# Side-chain replacements in a minibinder against an ECF-type sigma factor

The starting design was an 84-residue minibinder that rested two of its helices against a mostly helical surface of its target, an ECF-type sigma factor from Pseudomonadota.

Target sequence: MSFESDLLAILPRLRRFAASLSRDRADADDLCQAALEKALRARDQWQPGTRLDSWMYRIMRNLWIDEGRSRQRAARTFAPEEAGEHVGHAGDRDVEAHVMLSDVDRAMHGLPDEQREAIALVLVEGLSYKEAAEVLDIPMGTLTSRLVRGRGALIELLGEAA

Starting design: GISPEEVEELAEEAIEAIKYVEGDGEFHYNLLQVLKELGPTKKDFDEFIEAVKESAATDSEKEKRKALRRQLRIVLRAERRAAQ

Structure prediction before any mutation:
């Protein structure tokens, strides 16, 4: 199986993780495309025999952090952002029988970024605590604390959806 | 505690119940895997399985959210106990 074929096989998971990081479908699509382009250029850096999805989640998360830093620097300038990202169409997922997952997705976007990414890696993408801590480049204790707080906040946010 | 063999038996029972959750059961499966890593009691498993079955047995979105919140509380309880 080729590297490109392996990337295509996990693409739905990559798009799902991008959507958990971003708040806008257009931004999530851009993030996912950027991650794929970077992975193709850097394919020799991936170690065969290791999890390709974890490597891609790390690339994607790092790009998202860099994008956030660029937005913060631009926001300190004299002109507000006028890009058309406000017109994003995030509605395709609402036609499936995933209404309960739609509630979880909404609740997750009510979390602070650090809690949301930890929850996404472990509870949505199914990584172990160790794997998620490695993707995020944080100590296990920090990951555990974020997951505890994130799950507590999800419980509250899901109750508010009543 | 419960033996490793009993953990796997209870986990398989939970997985079977998850198959009947409408839509994508992946979130419930991942939550179960987290529970297994936290040193769960038999009570934790029994309550988790019951909550999954409640979610699978209803078309009510409110009841599904209630059942999911219960699953999250069971895992959070186990994690707090594991942290001492």
């Amino acid at each position: 199986m080729s590297f490109e074929s392996d990337l295509l096989a996990i693409l739905p998971r990559l798009r799902r993780f991008a959507a958990s990081l971003s708040r806008d479908r257009a931004d999530a699509d851009d993030l996912c495309q950027a991650a794929l382009e970077k992975a193709l250029r850097a394919r020799d850096q991936w170690q065969p025999g290791t999890r390709l999805d974890s490597w891609m989640y790390r690339i994607m998360r790092n790009l998202w952090i860099d994008e956030g830093r660029s937005r913060q620097r631009a926001a300190r300038t004299f002109a507000p952002e006028e890009a058309g990202e406000h017109v994003g169409h995030a509605g395709d997922r609402d036609v499936e029988a995933h209404v309960m997952l739609s509630d979880v997705d909404r609740a997750m976007h009510g979390l602070p970024d650090e809690q949301r990414e930890a929850i996404a890696l472990v509870l949505v993408e199914g990584l172990s605590y160790k794997e998620a801590a490695e993707v995020l480049d944080i100590p296990m204790g920090t990951l555990t604390s974020r997951l505890v707080r994130g799950r507590g906040a999800l419980i509250e946010l899901l109750g508010e959806a009543a | 505690g419960i033996s490793p063999e009993e953990v796997e038996e209870l986990a398989e029972e939970a997985i079977e119940a998850i198959k009947y959750v409408e839509g994508d059961g992946e979130f419930h499966y991942n939550l179960l895997q987290v529970l297994k890593e936290l040193g769960p009691t038999k009570k934790d498993f029994d309550e988790f399985i019951e909550a999954v079955k409640e979610s699978a047995a209803t078309d009510s979105e409110k009841e599904k959210r209630k059942a999911l919140r219960r699953q999250l509380r069971i895992v959070l309880r186990a994690e707090r106990r594991a942290a001492q």

Every structure and binding outcome described here was computed, and none was measured.

On binder helix 2, F27 and L31 lay against target L123, N30 hydrogen-bonded to the target backbone, and E26 formed a salt bridge with target R16. Binder helix 4 ran along target V148, R151, I155 and L158, with salt bridges from its R65 to target D103 and from its E79 to target R151. This design served as the first lead.

## Mutant 1: F27E

Under F27E, predicted affinity for the target fell sharply. The phenylalanine had nestled against target V104, L123 and V124, whereas the mutant could not be placed reliably. A carboxylate was probably too costly to bury in this hydrophobic patch.

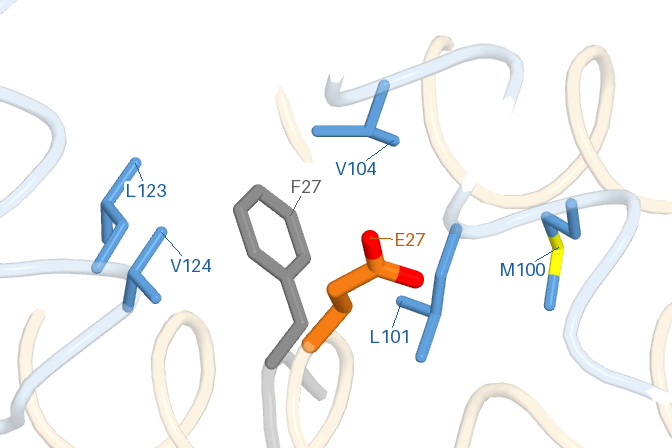
F27E laid onto the earlier design's pose, with the old side chain gray, the new one orange, and target residues including V104, L123 and V124 blue. These views use one predicted model apiece and draw its polar contacts as dashes; the text goes by what most predictions agree on, which may be fewer bonds.

## Mutant 2: E79M

Modeling suggested that, upon E79M, the binder lost much of its affinity. The glutamate had hydrogen-bonded to target Y129, touched V148 and paired with R151. No dependable binding arrangement emerged with methionine, perhaps because it could not replace those polar interactions.

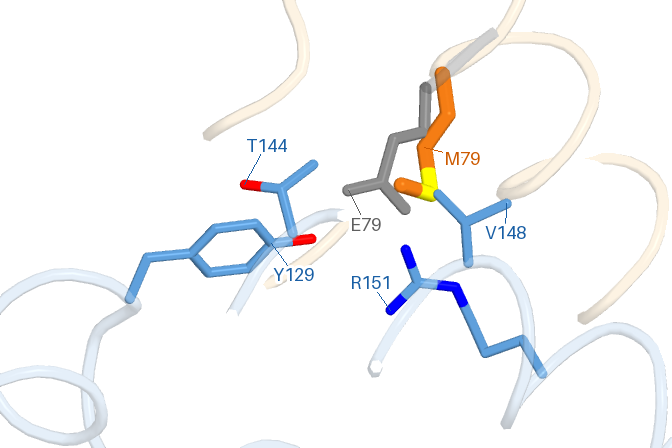
E79M laid onto the earlier design's pose, beside target Y129, T144, V148 and R151.

## Mutant 3: E61P

The E61P mutant was predicted to bind more strongly than the current lead. The glutamate, on helix 4, had sat near the similarly negative target D103, which proline only grazed. Relief of charge repulsion was the likely benefit, and E61P was carried forward.

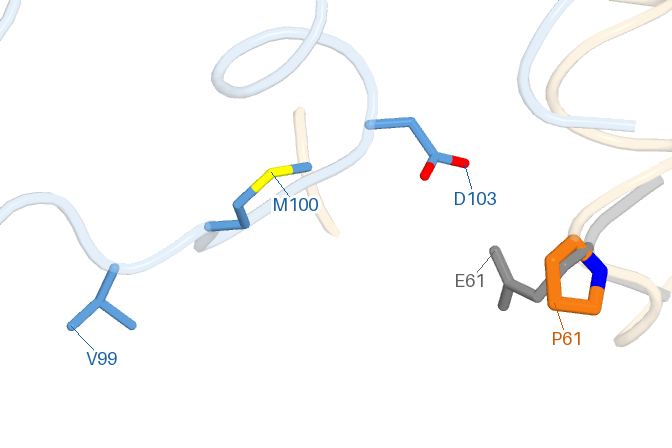
E61P beside target V99, M100 and D103.

## Mutant 4: N30M

With N30M, computed affinity dropped steeply. The asparagine had hydrogen-bonded to the backbone of target L123 and V124, and the mutant had no convincing placement on the target. Methionine lacks a side-chain amide, so it presumably left those backbone groups without a partner.

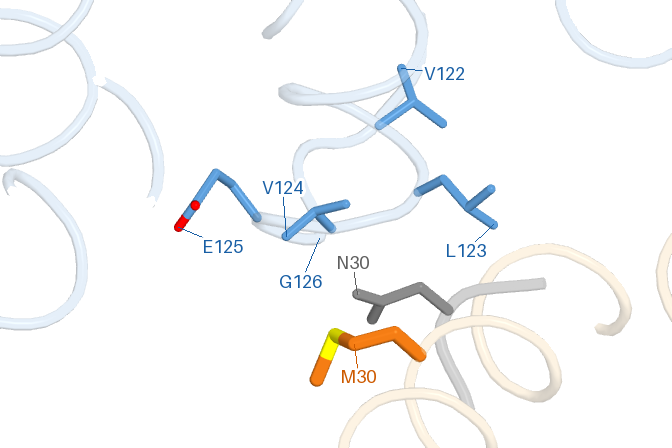
N30M beside the target stretch from V122 to G126.

## Mutant 5: F27W

Modeling indicated that F27W cost the binder affinity. Tryptophan kept the contacts with target V104, L123 and V124 and added M108 and L154, while binder L72 also reached target L154. These extra contacts did not explain the loss, although the larger ring may have fitted less comfortably.

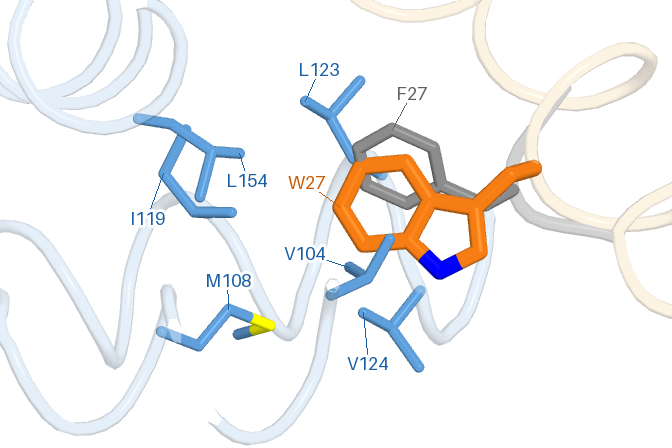
F27W among target V104, M108, L123, V124 and L154.

## Mutant 6: R73V

The R73V mutant was expected to bind far less strongly than the current lead. Both arginine and valine leaned on target I155, so the contacts offered no explanation. One possibility is that valine, a β-branched residue with low helix propensity, unsettled binder helix 4.

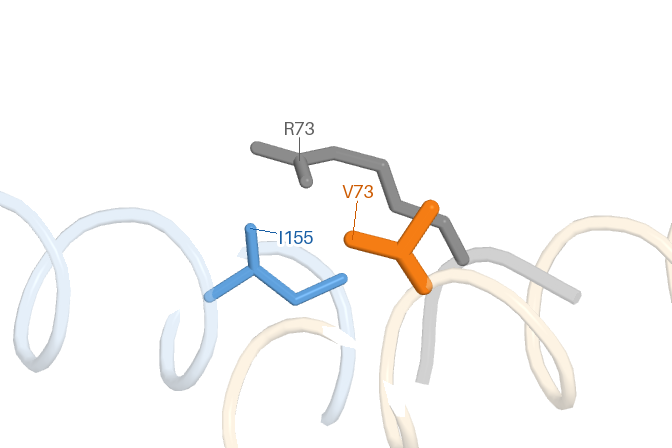
R73V beside target I155.

## Mutant 7: E26K

Under E26K, predicted affinity went down. The salt bridge to target R16 gave way to two neighboring positive charges, which probably repelled each other. Binder R65 also lost a hydrogen bond to the backbone of target A161.

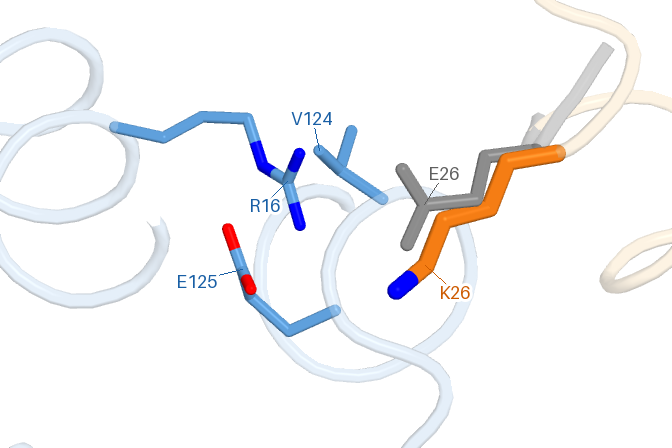
E26K beside target R16, V124 and E125.

## Mutant 8: L68V

Upon L68V, the binder lost affinity in the model. The leucine, on helix 4, had rested on target L158, but valine met target M100 instead, and binder F27 lost contact with target V124. The shorter side chain seemed unable to preserve the original hydrophobic fit.

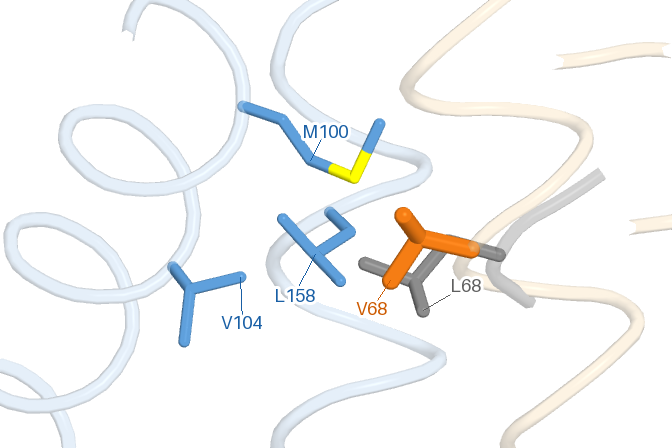
L68V among target M100, V104 and L158.

## Mutant 9: N30V

Binding of the N30V mutant was predicted to be much weaker than that of the current lead. Valine still touched target L123 and G126 but made neither backbone hydrogen bond, and binder F27 parted from target V124. New contacts from binder E37 and L38 around target Y129 did not compensate. Together with N30M, this pointed to the asparagine's hydrogen bonds as its important contribution.

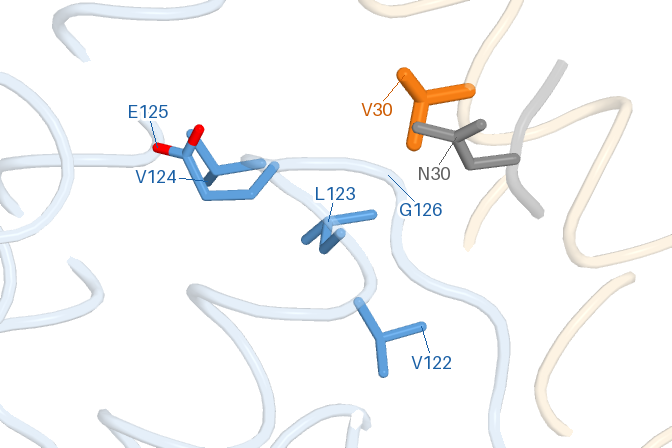
N30V beside target L123, V124 and G126.

## Mutant 10: E26I

With E26I, computed affinity went up. Isoleucine gave up the salt bridge to target R16 and only brushed L123 and V124. Elsewhere, binder F27 gained contact with target L101 and binder L72 with target L154, while binder R65 lost its hydrogen bond to the target A161 backbone.

The salt bridge thus appeared dispensable, suggesting that lysine had suffered more from its own positive charge than from the missing glutamate. E26I joined E61P in the current lead.

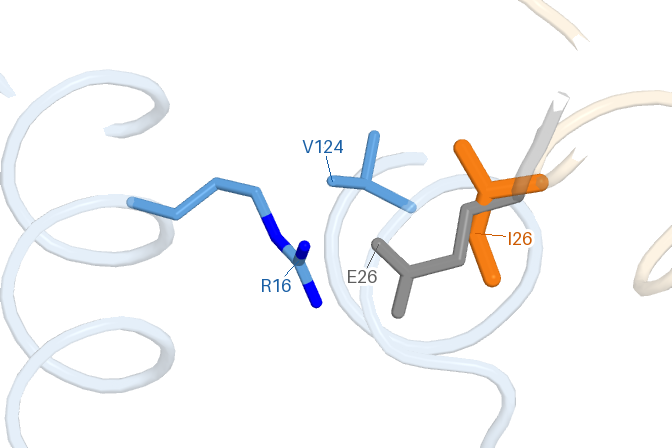
E26I beside target R16 and V124.

## Mutant 11: L76N

Modeling suggested that, upon L76N, the binder gained affinity. The leucine, on helix 4, had simply touched target V148. Asparagine lay against both V148 and R151, hydrogen-bonding to the backbone of the first and the side chain of the second, which plausibly accounted for the gain.

Binder D24 also gained a hydrogen bond to target S102 and contact with V104, and binder R69 settled against target I155. Contacts from binder F27 to target L101 and binder N30 to target G126 disappeared. L76N was carried forward.

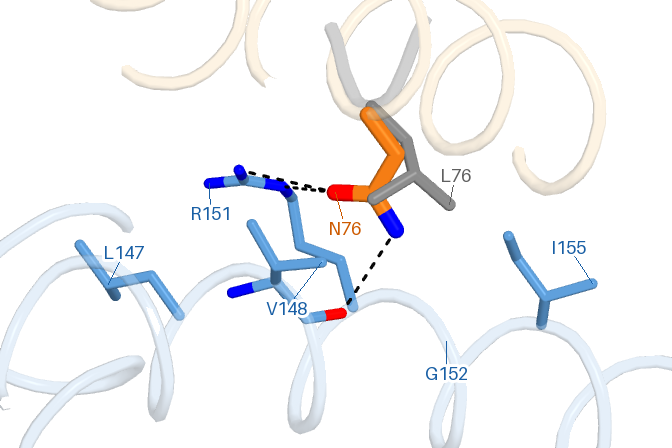
L76N beside target V148, R151 and G152.

## Mutant 12: N76Y

The N76Y mutant was predicted to bind far more weakly than the current lead. Tyrosine touched target V148 but lost both hydrogen bonds. Binder E79 no longer lay against target Y129 and T144, although binder F27 picked up target V124. The bulky ring probably could not put its hydroxyl where the compact amide had been.

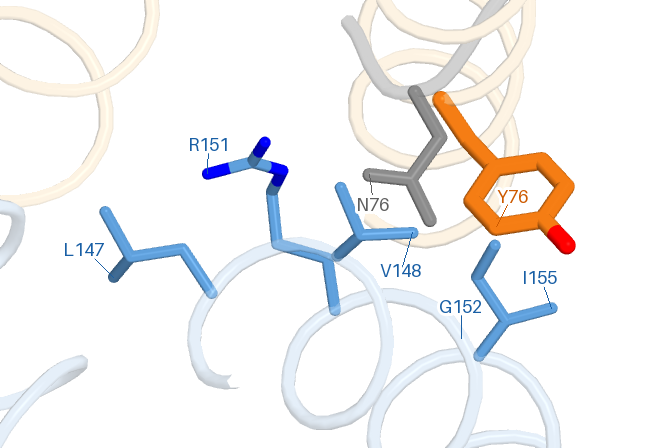
N76Y beside target V148, R151 and I155.

## Mutant 13: E79Q

Under E79Q, predicted affinity held about steady, and the current lead kept E79. Glutamine lost the salt bridge to target R151 but retained the hydrogen bond to Y129 and contacts with T144 and V148. Set beside E79M, this implied that hydrogen bonding mattered more here than charge.

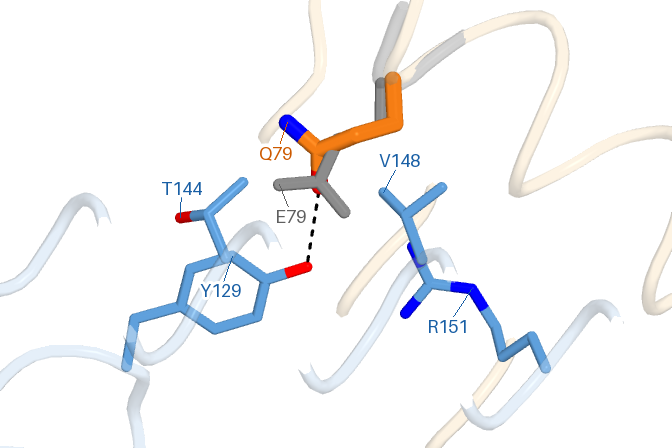
E79Q among target Y129, T144, V148 and R151.

## Mutant 14: R65N

Modeling indicated that the binder roughly retained its affinity upon R65N. Asparagine still touched target D103 and L158, exchanging the D103 salt bridge for a hydrogen bond and dropping the bond to the L158 backbone. Binder F27 gained contact with target V124. These changes may have balanced out, and the current lead kept R65.

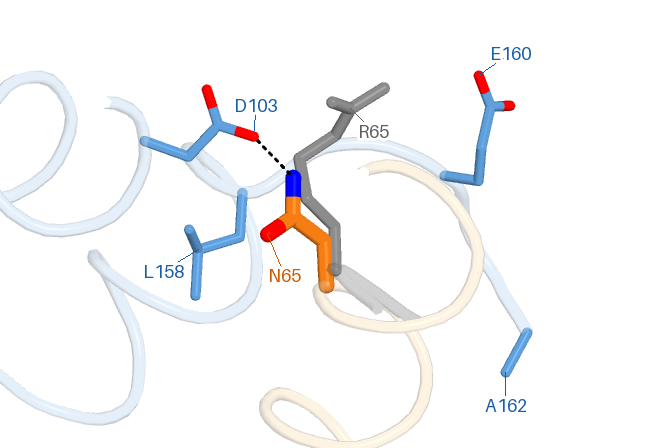
R65N beside target D103 and L158.

## Mutant 15: N76A

The N76A mutant was expected to bind less strongly than the current lead. Alanine made no lasting contact with the target, and binder E79 lost its hold on target Y129 and T144. Small size alone therefore seemed insufficient, in keeping with a role for the amide that leucine, tyrosine and alanine all lack.

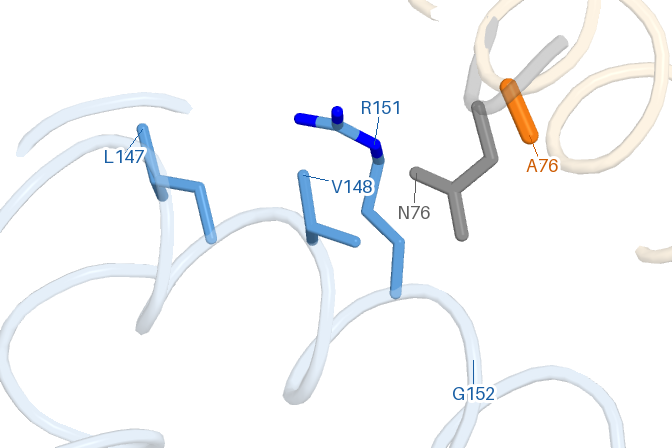
N76A beside target V148, R151 and G152.

## The final design: E26I+E61P+L76N

The best design overall carried E26I+E61P+L76N. It was predicted to bind far better than the starting design, and its interface was modeled with confidence.

Final sequence: GISPEEVEELAEEAIEAIKYVEGDGIFHYNLLQVLKELGPTKKDFDEFIEAVKESAATDSPKEKRKALRRQLRIVNRAERRAAQ

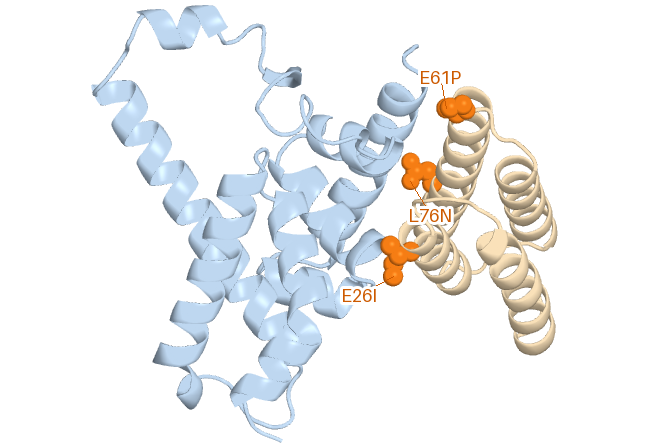
The whole final complex, with the target pale blue, the binder pale orange, and the side chains of E26I+E61P+L76N as orange spheres.

## What this target wants from a binder

The predictions favored hydrophobic contact from two helices, flanked by well-placed hydrogen bonds. On binder helix 2, phenylalanine at 27 suited target V104 and L123, and asparagine at 30 engaged the adjacent backbone. On binder helix 4, leucine at 68 reached target L158, while R69, L72 and R73 covered target I155. Farther along, the models preferred asparagine at binder position 76 for target V148 and R151, and glutamate or glutamine at 79 for target Y129. Either arginine or asparagine at binder position 65 served opposite target D103.

Individual salt bridges appeared less important than avoiding like charges, with uncharged residues at binder positions 26 and 61 faring best near target R16 and D103. Within the binder, the predictions disfavored a negative charge or a larger ring at 27, valine at 68 or 73, and replacements that removed the hydrogen bonds at 30, 76 or 79.